The target is a BLUF domain-containing protein from Aequorivita.

Target sequence: MNDLGLITRGFFYLYIRMEHTICYLSKEAEALKDSELESLFKFIVAMNPTLNISGALLYNNNFFLQVLEGKKEIIKELFAKIRKDKRHKDILMILDQKIENRIFENYEANFSIMKTKKDIEKLNTYLSHYDFENKYPKNIKTLIEPFLL

Starting nanobody, numbered sequentially along the chain: ELQLVESGGGLVQAGGSLTVSCAASGRIDGYNFIGWSRQAPGKERELVAGILNNQIIIYADSVKGRFTISRDNAKNTLYLQMNSLKPEDTAMYYCAAGTFTGYGYSFLDDIAYWGQGTQVTVSG

A model of the two together, with the target as the first chain:
């Protein structure tokens, strides 16, 4: 009876340590119409929670910056689809690494779309509560700083 | 003003390795980005790798895992180690410095200084 519990406990610790992040920046390939952007954002907000993916998407004048958190296999598979999406190009990989803890799981219903300076300021305030020695949230905070100017 | 001079380009067989260097002279204070771009024949210039805010290392998806950017601050020199080279890596490689603001029409719009380039040719 306790064998399943012990196995689950062991996998729980390993699973937590196997959380993963992918962070990328990309350029809008062709100016998207407002309706196309709205459609994209609605799809992302609906899709990512069903895959247990947390994070954020920043869209600011020709650029997408996205942070994905989740199980490594799932977010790598999602990113393979993102890589082929013709709505963006010139993908720059920023993070592709194991993380101990997610930082977006308690932020804006686990996944948010950021389109305004006010949206980015809110995230910056949230990230200020993390230890500056924690490299992961520090890297995200550094990436969004140019958009606050 | 800042001057960027690349070196180390050349001809290499597919699967091979090559390191290109960028010597910077002048003041780079006030720029939050230094890195590498490339332009293949008939294609647009694209960012390859960079260092943002002396903290975040960035790679184009096409080179991640194969290329390594590094910097020697004492020599004011930027390096790009290119491994597992492919024919599609053939390009003129440019050193670049600038200030990423997030408000440009292209990431390359934020580049203030370019080097003259060094040719990398991958055969086979």
């Amino acid at each position: 009876m306790n064998d399943l519990g012990l196995i689950t406990r062991g996998f729980f610790y390993l699973y937590i340590r196997m959380e993963h992040t992918i962070c990328y920046l990309s350029k809008e390939a062709e100016a998207l119409k407002d309706s196309e952007l709205e459609s994209l954002f609605k799809f992302i907000v609906a899709m990512n929670p069903t895959l247990n993916i947390s994070g954020a998407l920043l869209y600011n004048n020709n650029f997408f910056l996205q942070v994905l958190e989740g199980k490594k296999e799932i977010i790598k598979e999602l990113f393979a689809k993102i890589r082929k999406d013709k709505r963006h190009k010139d993908i720059l990989m920023i993070l592709d690494q194991k993380i101990e803890n997610r930082i977006f799981e308690n932020y804006e219903a686990n996944f948010s779309i950021m389109k305004t300076k006010k949206d980015i300021e809110k995230l910056n305030t949230y990230l200020s509560h993390y230890d500056f020695e924690n490299k992961y949230p520090k890297n995200i905070k550094t990436l969004i700083e140019p958009f606050l100017l | 003003e800042l001057q960027l001079v690349e070196s180390g380009g050349g001809l290499v067989q597919a699967g091979g390795s090559l390191t290109v260097s960028c010597a910077a002279s002048g003041r780079i204070d006030g720029y939050n980005f230094i890195g590498w771009s490339r332009q293949a024949p008939g294609k647009e210039r694209e960012l390859v790798a960079g260092i943002l805010n002396n903290q975040i290392i960035i790679y184009a998806d096409s080179v991640k895992g194969r290329f390594t950017i590094s910097r020697d601050n004492a020599k004011n020199t930027l390096y790009l180690q290119m491994n597992s080279l492919k024919p599609e890596d053939t390009a003129m490689y440019y050193c670049a410095a600038g200030t990423f603001t997030g408000y440009g029409y292209s990431f390359l719009d934020d580049i203030a200084y370019w080097g003259q380039g060094t040719q990398v040719t991958v055969s086979g």

All structures and effects on binding described here are computed predictions, not measurements.

## Trial 1: Position 53

Changing the binder's Asn53 to Lys, in CDR2, is predicted to worsen binding. Asn53 rests against target Thr142, whereas the variant cannot be placed reliably. A long, positive side chain may fit poorly against this helix. The starting design remains the parent, the best design so far.

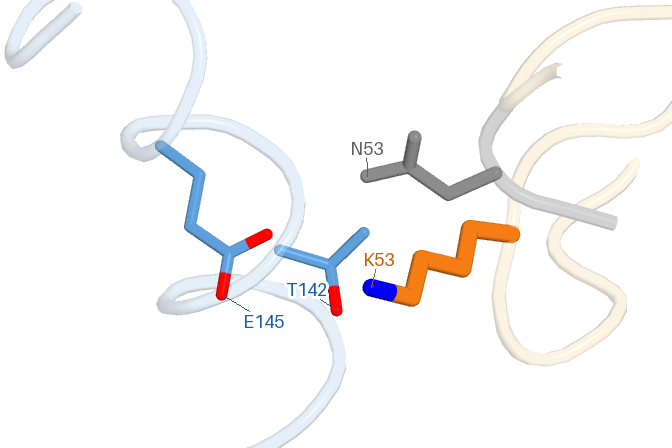
Asn53 to Lys near target Thr142 and Glu145, with the old side chain gray, the new one orange and target residues blue. Here and below, any dashes link polar atoms that lie close in one sampled model; the discussion ignores those that don't recur across predictions.

## Trial 2: Position 102

Gly102 to Asp, in CDR3, scores below the parent and is dropped. The glycine skims target Asn60, Phe63, Pro146 and Phe147. The variant's pose is uncertain, but burying a carboxylate in this largely hydrophobic patch would probably be costly.

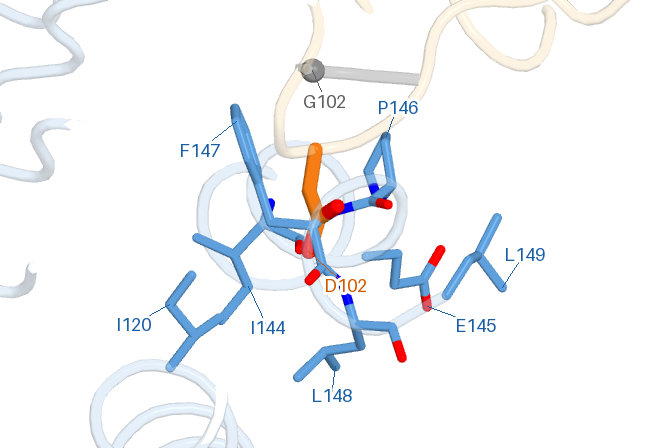
Gly102 to Asp, laid onto the parent's pose, near target Pro146 and Phe147.

## Trial 3: Position 52

With Leu52 to Val in CDR2, the nanobody is predicted to bind worse, so leucine stays. Leu52 only just reaches target Leu143. The shorter valine may fall short, though no dependable complex emerges to confirm this.

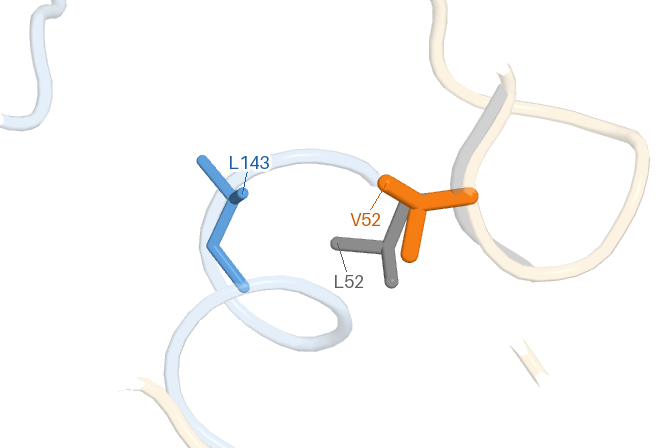
Leu52 to Val, overlaid on the parent's pose, beside target Leu143.

## Trial 4: Position 101

The CDR3 substitution Thr101 to Leu scores below the parent and is discarded. Thr101 lies at the fringe of target Pro146 and Phe147. The variant has no convincing placement, and those light contacts do not explain the loss.

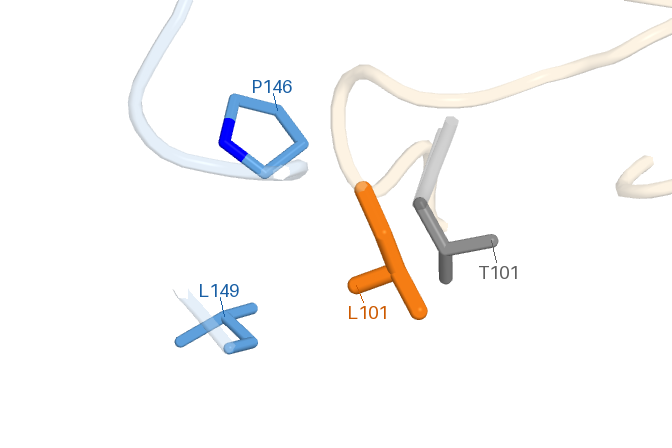
Thr101 to Leu, laid onto the parent's pose, with target Pro146 and Leu149.

## Trial 5: Position 59

Tyr59 to Leu, in CDR2, is predicted to bind worse and is not kept. Tyr59 makes a backbone-to-backbone hydrogen bond with Met93, on a target strand. Leucine could in principle do likewise, yet the variant's pose is unreliable, which suggests an indirect effect.

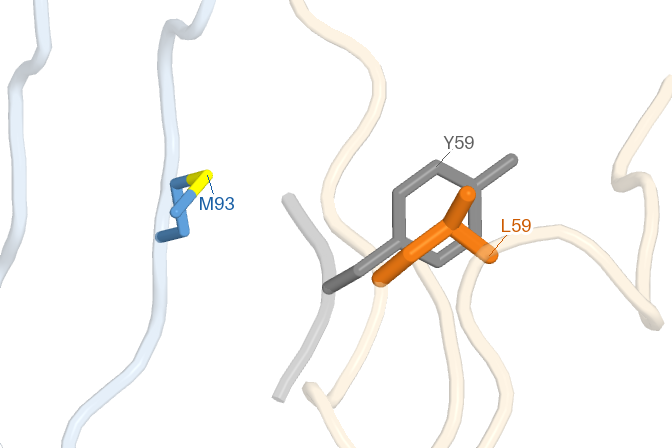
Tyr59 to Leu beside target Met93.

## Trial 6: Position 102

Gly102 to Thr scores level with the parent, which is retained. Threonine trades glycine's faint contacts for a brush with target Asn61, and the backbone of binder Tyr103 loses its hydrogen bond to that residue. The position seems to have room for an uncharged side chain.

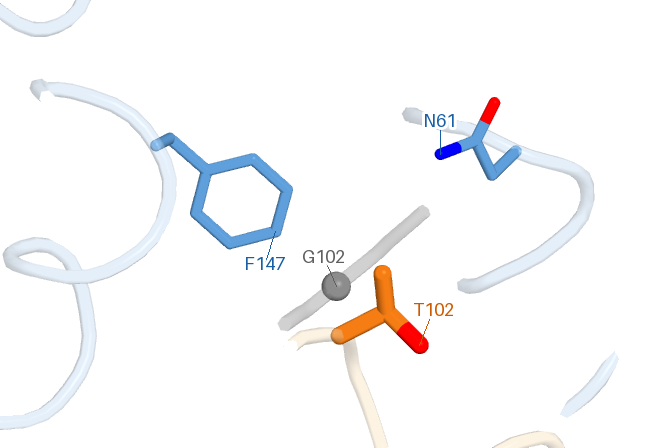
Gly102 to Thr with target Asn61 and Phe147.

## Trial 7: Position 100

Phe100 to Lys, in CDR3, scores below the parent and is set aside. The phenyl ring lies against target Pro146 and Phe147, while the variant finds no clear pose. A flexible, charged chain is probably a poor replacement on this nonpolar surface.

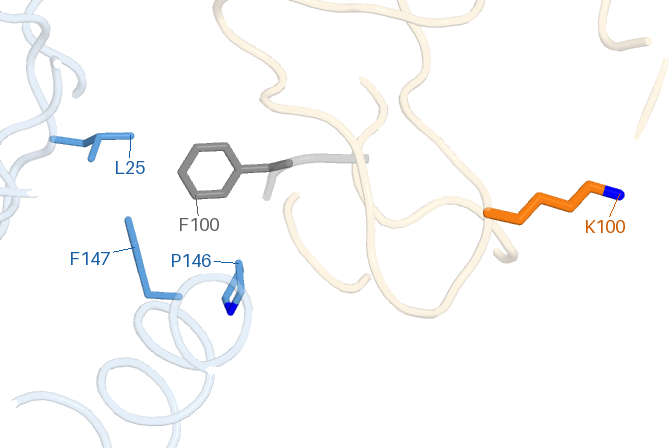
Phe100 to Lys, overlaid on the parent's pose, with target Leu25, Pro146 and Phe147.

## Trial 8: Position 103

Tyr103 to Arg, in CDR3, is predicted to bind far better and becomes the parent. Tyrosine packs against target Phe147 and hydrogen-bonds to its backbone, while its own backbone bonds to target Asn61. Arginine instead hydrogen-bonds to the backbone of target Leu149. That residue ends the modelled chain, so a long, positive donor may suit it, although one new bond hardly explains so large a gain.

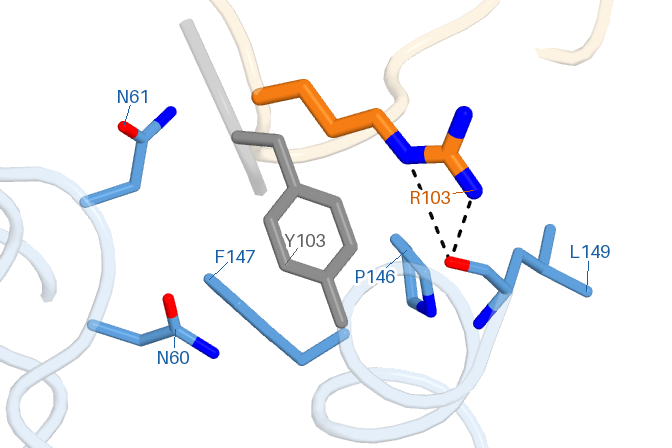
Tyr103 to Arg among target Asn61, Phe147 and Leu149.

## Trial 9: Positions 101 and 103

Together, Thr101 to Asn and Arg103 to Leu score far below the parent, and neither is kept. The complex is no longer placed with confidence. Leucine's side chain cannot reproduce arginine's hydrogen bond to target Leu149, but the change beside target Pro146 and Phe147 at position 101 may share the blame.

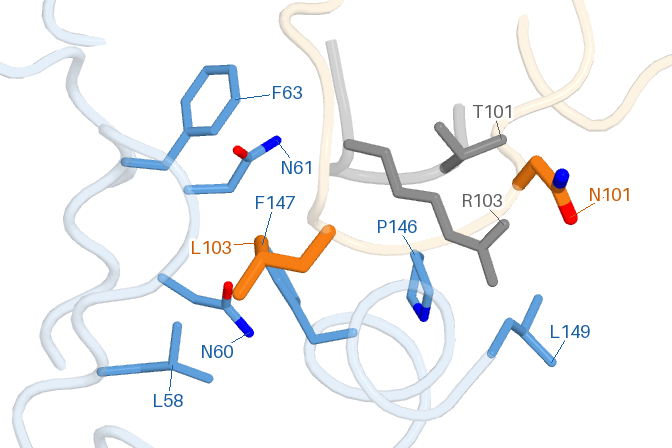
Arg103 to Leu and Thr101 to Asn, laid onto the parent's pose, near target Asn61, Pro146, Phe147 and Leu149.

## Trial 10: Position 59

Tyr59 to Val scores above the parent and is carried forward. The backbone bond to target Met93 persists, and binder Lys64, in the framework, gains contact with target Asp96. Being β-branched, valine favors an extended backbone and may support this pairing better than leucine does.

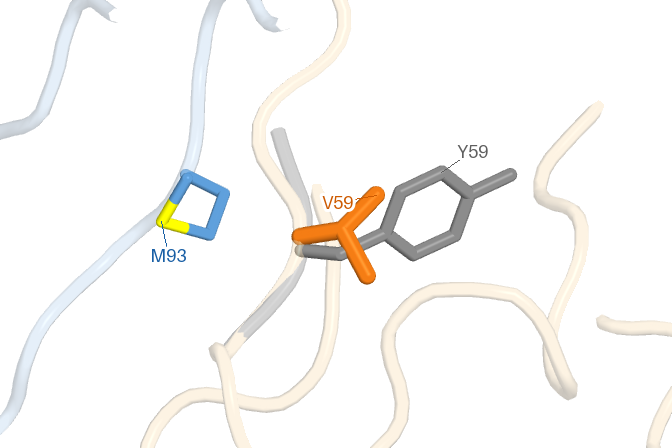
Tyr59 to Val beside target Met93.

## Trial 11: Position 59

Val59 to Gly is predicted to bind far worse, so valine stays. Where the parent pairs with target Met93, the variant has no trustworthy pose. Glycine probably leaves this segment too flexible to hold the pairing.

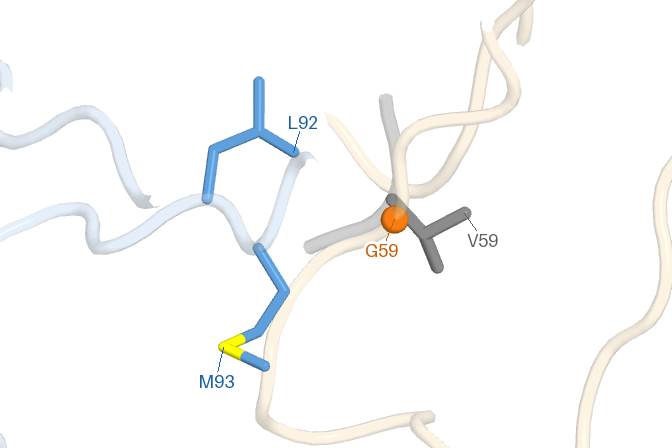
Val59 to Gly with target Leu92 and Met93.

## Trial 12: Position 105

Tyr105 to Arg, in CDR3, scores above the parent and takes its place. The tyrosine's backbone hydrogen-bonds to target Lys27, whereas arginine only grazes target Lys27 and Asn62. These contacts do not account for the improvement.

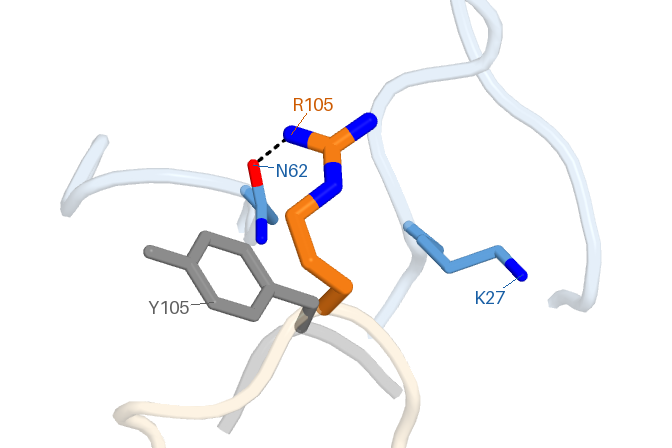
Tyr105 to Arg near target Lys27 and Asn62.

## Trial 13: Positions 55 and 102

Combining Gln55 to Arg in CDR2 with Gly102 to Leu gives a design predicted to bind better, and both substitutions are kept. Arg55 preserves glutamine's hydrogen bonds to target Asn139 and Thr142 and leans on target Lys138, despite their like charges.

Leu102 packs against target Phe63, Pro146 and Phe147, a patch glycine scarcely reaches, and its backbone bonds to target Asn61. Binder Arg103 also gains packing against target Leu149. Filling the hydrophobic patch would fit the loss with aspartate and the neutral result with threonine, but neither substitution is tested alone, so the gain belongs to the pair.

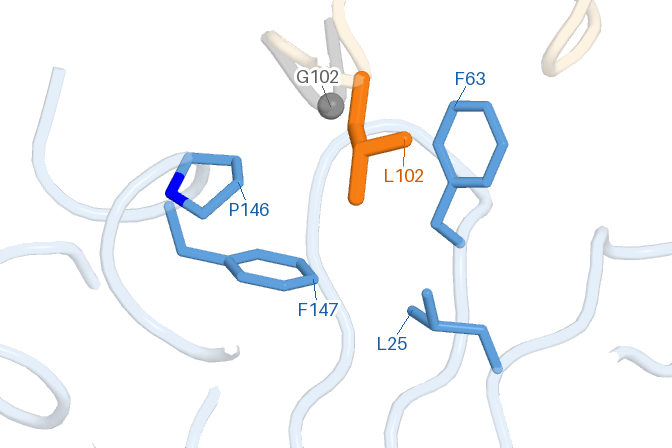
Gly102 to Leu with target Leu25, Phe63, Pro146 and Phe147.

## Trial 14: Positions 59 and 101

Val59 to Glu with Thr101 to Ile leaves predicted binding about unchanged, and the parent stands. Glu59 keeps the backbone bond to target Met93, so β-branching is apparently not essential. Ile101 meets target Leu149, whereas threonine only skims target Pro146.

Elsewhere, binder Leu52, Ile58 and Phe100 gain contact with target Thr142, Ile94 and Leu143, respectively, while binder Asn53 loses target Thr142 and binder Phe107 loses target Asp90. The substitutions may each be neutral or may offset one another.

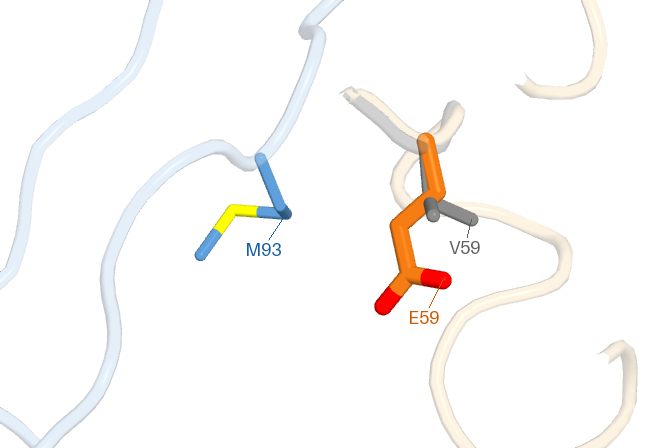
Val59 to Glu beside target Met93.

## Trial 15: Position 52

Leu52 to Phe scores on a par with the parent and is not adopted. The ring covers target Thr142, Leu143 and Pro146, extending leucine's marginal contact, but the backbone of binder Arg103 loses a hydrogen bond to target Asn61. The two effects may cancel.

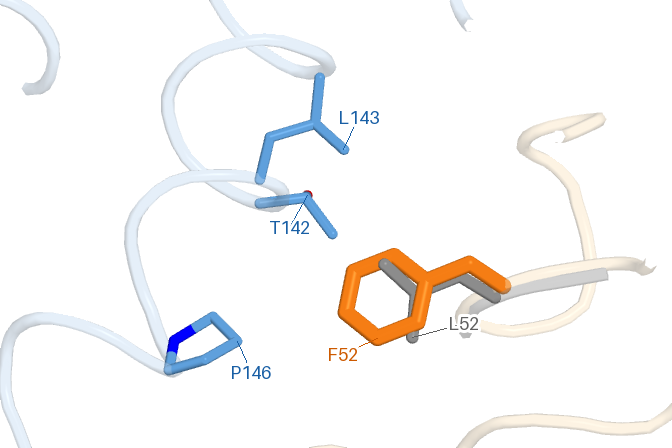
Leu52 to Phe with target Thr142, Leu143 and Pro146.

## Trial 16: Position 106

Ser106 to Thr, in CDR3, makes no appreciable difference to predicted binding, so serine stays. Serine lightly touches target Lys27 and Phe63, and threonine only the latter. The extra methyl group seems to find little to engage.

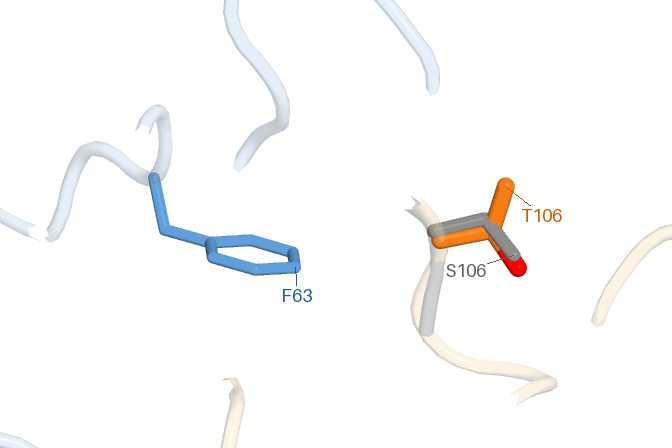
Ser106 to Thr near target Phe63.

## The best design and what the target favors

The best design comes from trial 13 and is predicted to bind far better than the start. It carries Gln55 to Arg, Tyr59 to Val, Gly102 to Leu, Tyr103 to Arg and Tyr105 to Arg.

Final sequence: ELQLVESGGGLVQAGGSLTVSCAASGRIDGYNFIGWSRQAPGKERELVAGILNNRIIIVADSVKGRFTISRDNAKNTLYLQMNSLKPEDTAMYYCAAGTFTLRGRSFLDDIAYWGQGTQVTVSG

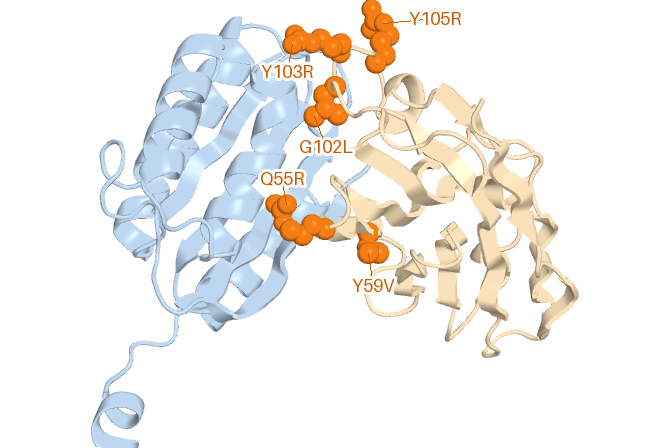
The final complex, with the target pale blue, the binder pale orange and side chains that differ from the start as orange spheres.

Along the target's strand, the predictions favor backbone pairing flanked by hydrophobic packing. Binder Val59 pairs with target Met93, while binder Leu47, Ile58 and Phe107 gather around target Leu92. Binder Asp61 adds a backbone bond to target Ile91 and a salt bridge to target Arg83. At the helix bearing target Asn139 and Thr142, the favored design offers a compact Asn53, a hydrogen-bonding Arg55 and a nonpolar Ile56.

In CDR3, the clearest preference is for arginine at 103, reaching target Leu149. Arginine is also favored at 105, for unclear reasons. Leucine at 102 covers target Phe63, Pro146 and Phe147 and is favored at least alongside Arg55.

The predictions argue against lysine at binder positions 53 and 100, aspartate at 102, valine at 52, leucine at 101, and leucine or especially glycine at 59.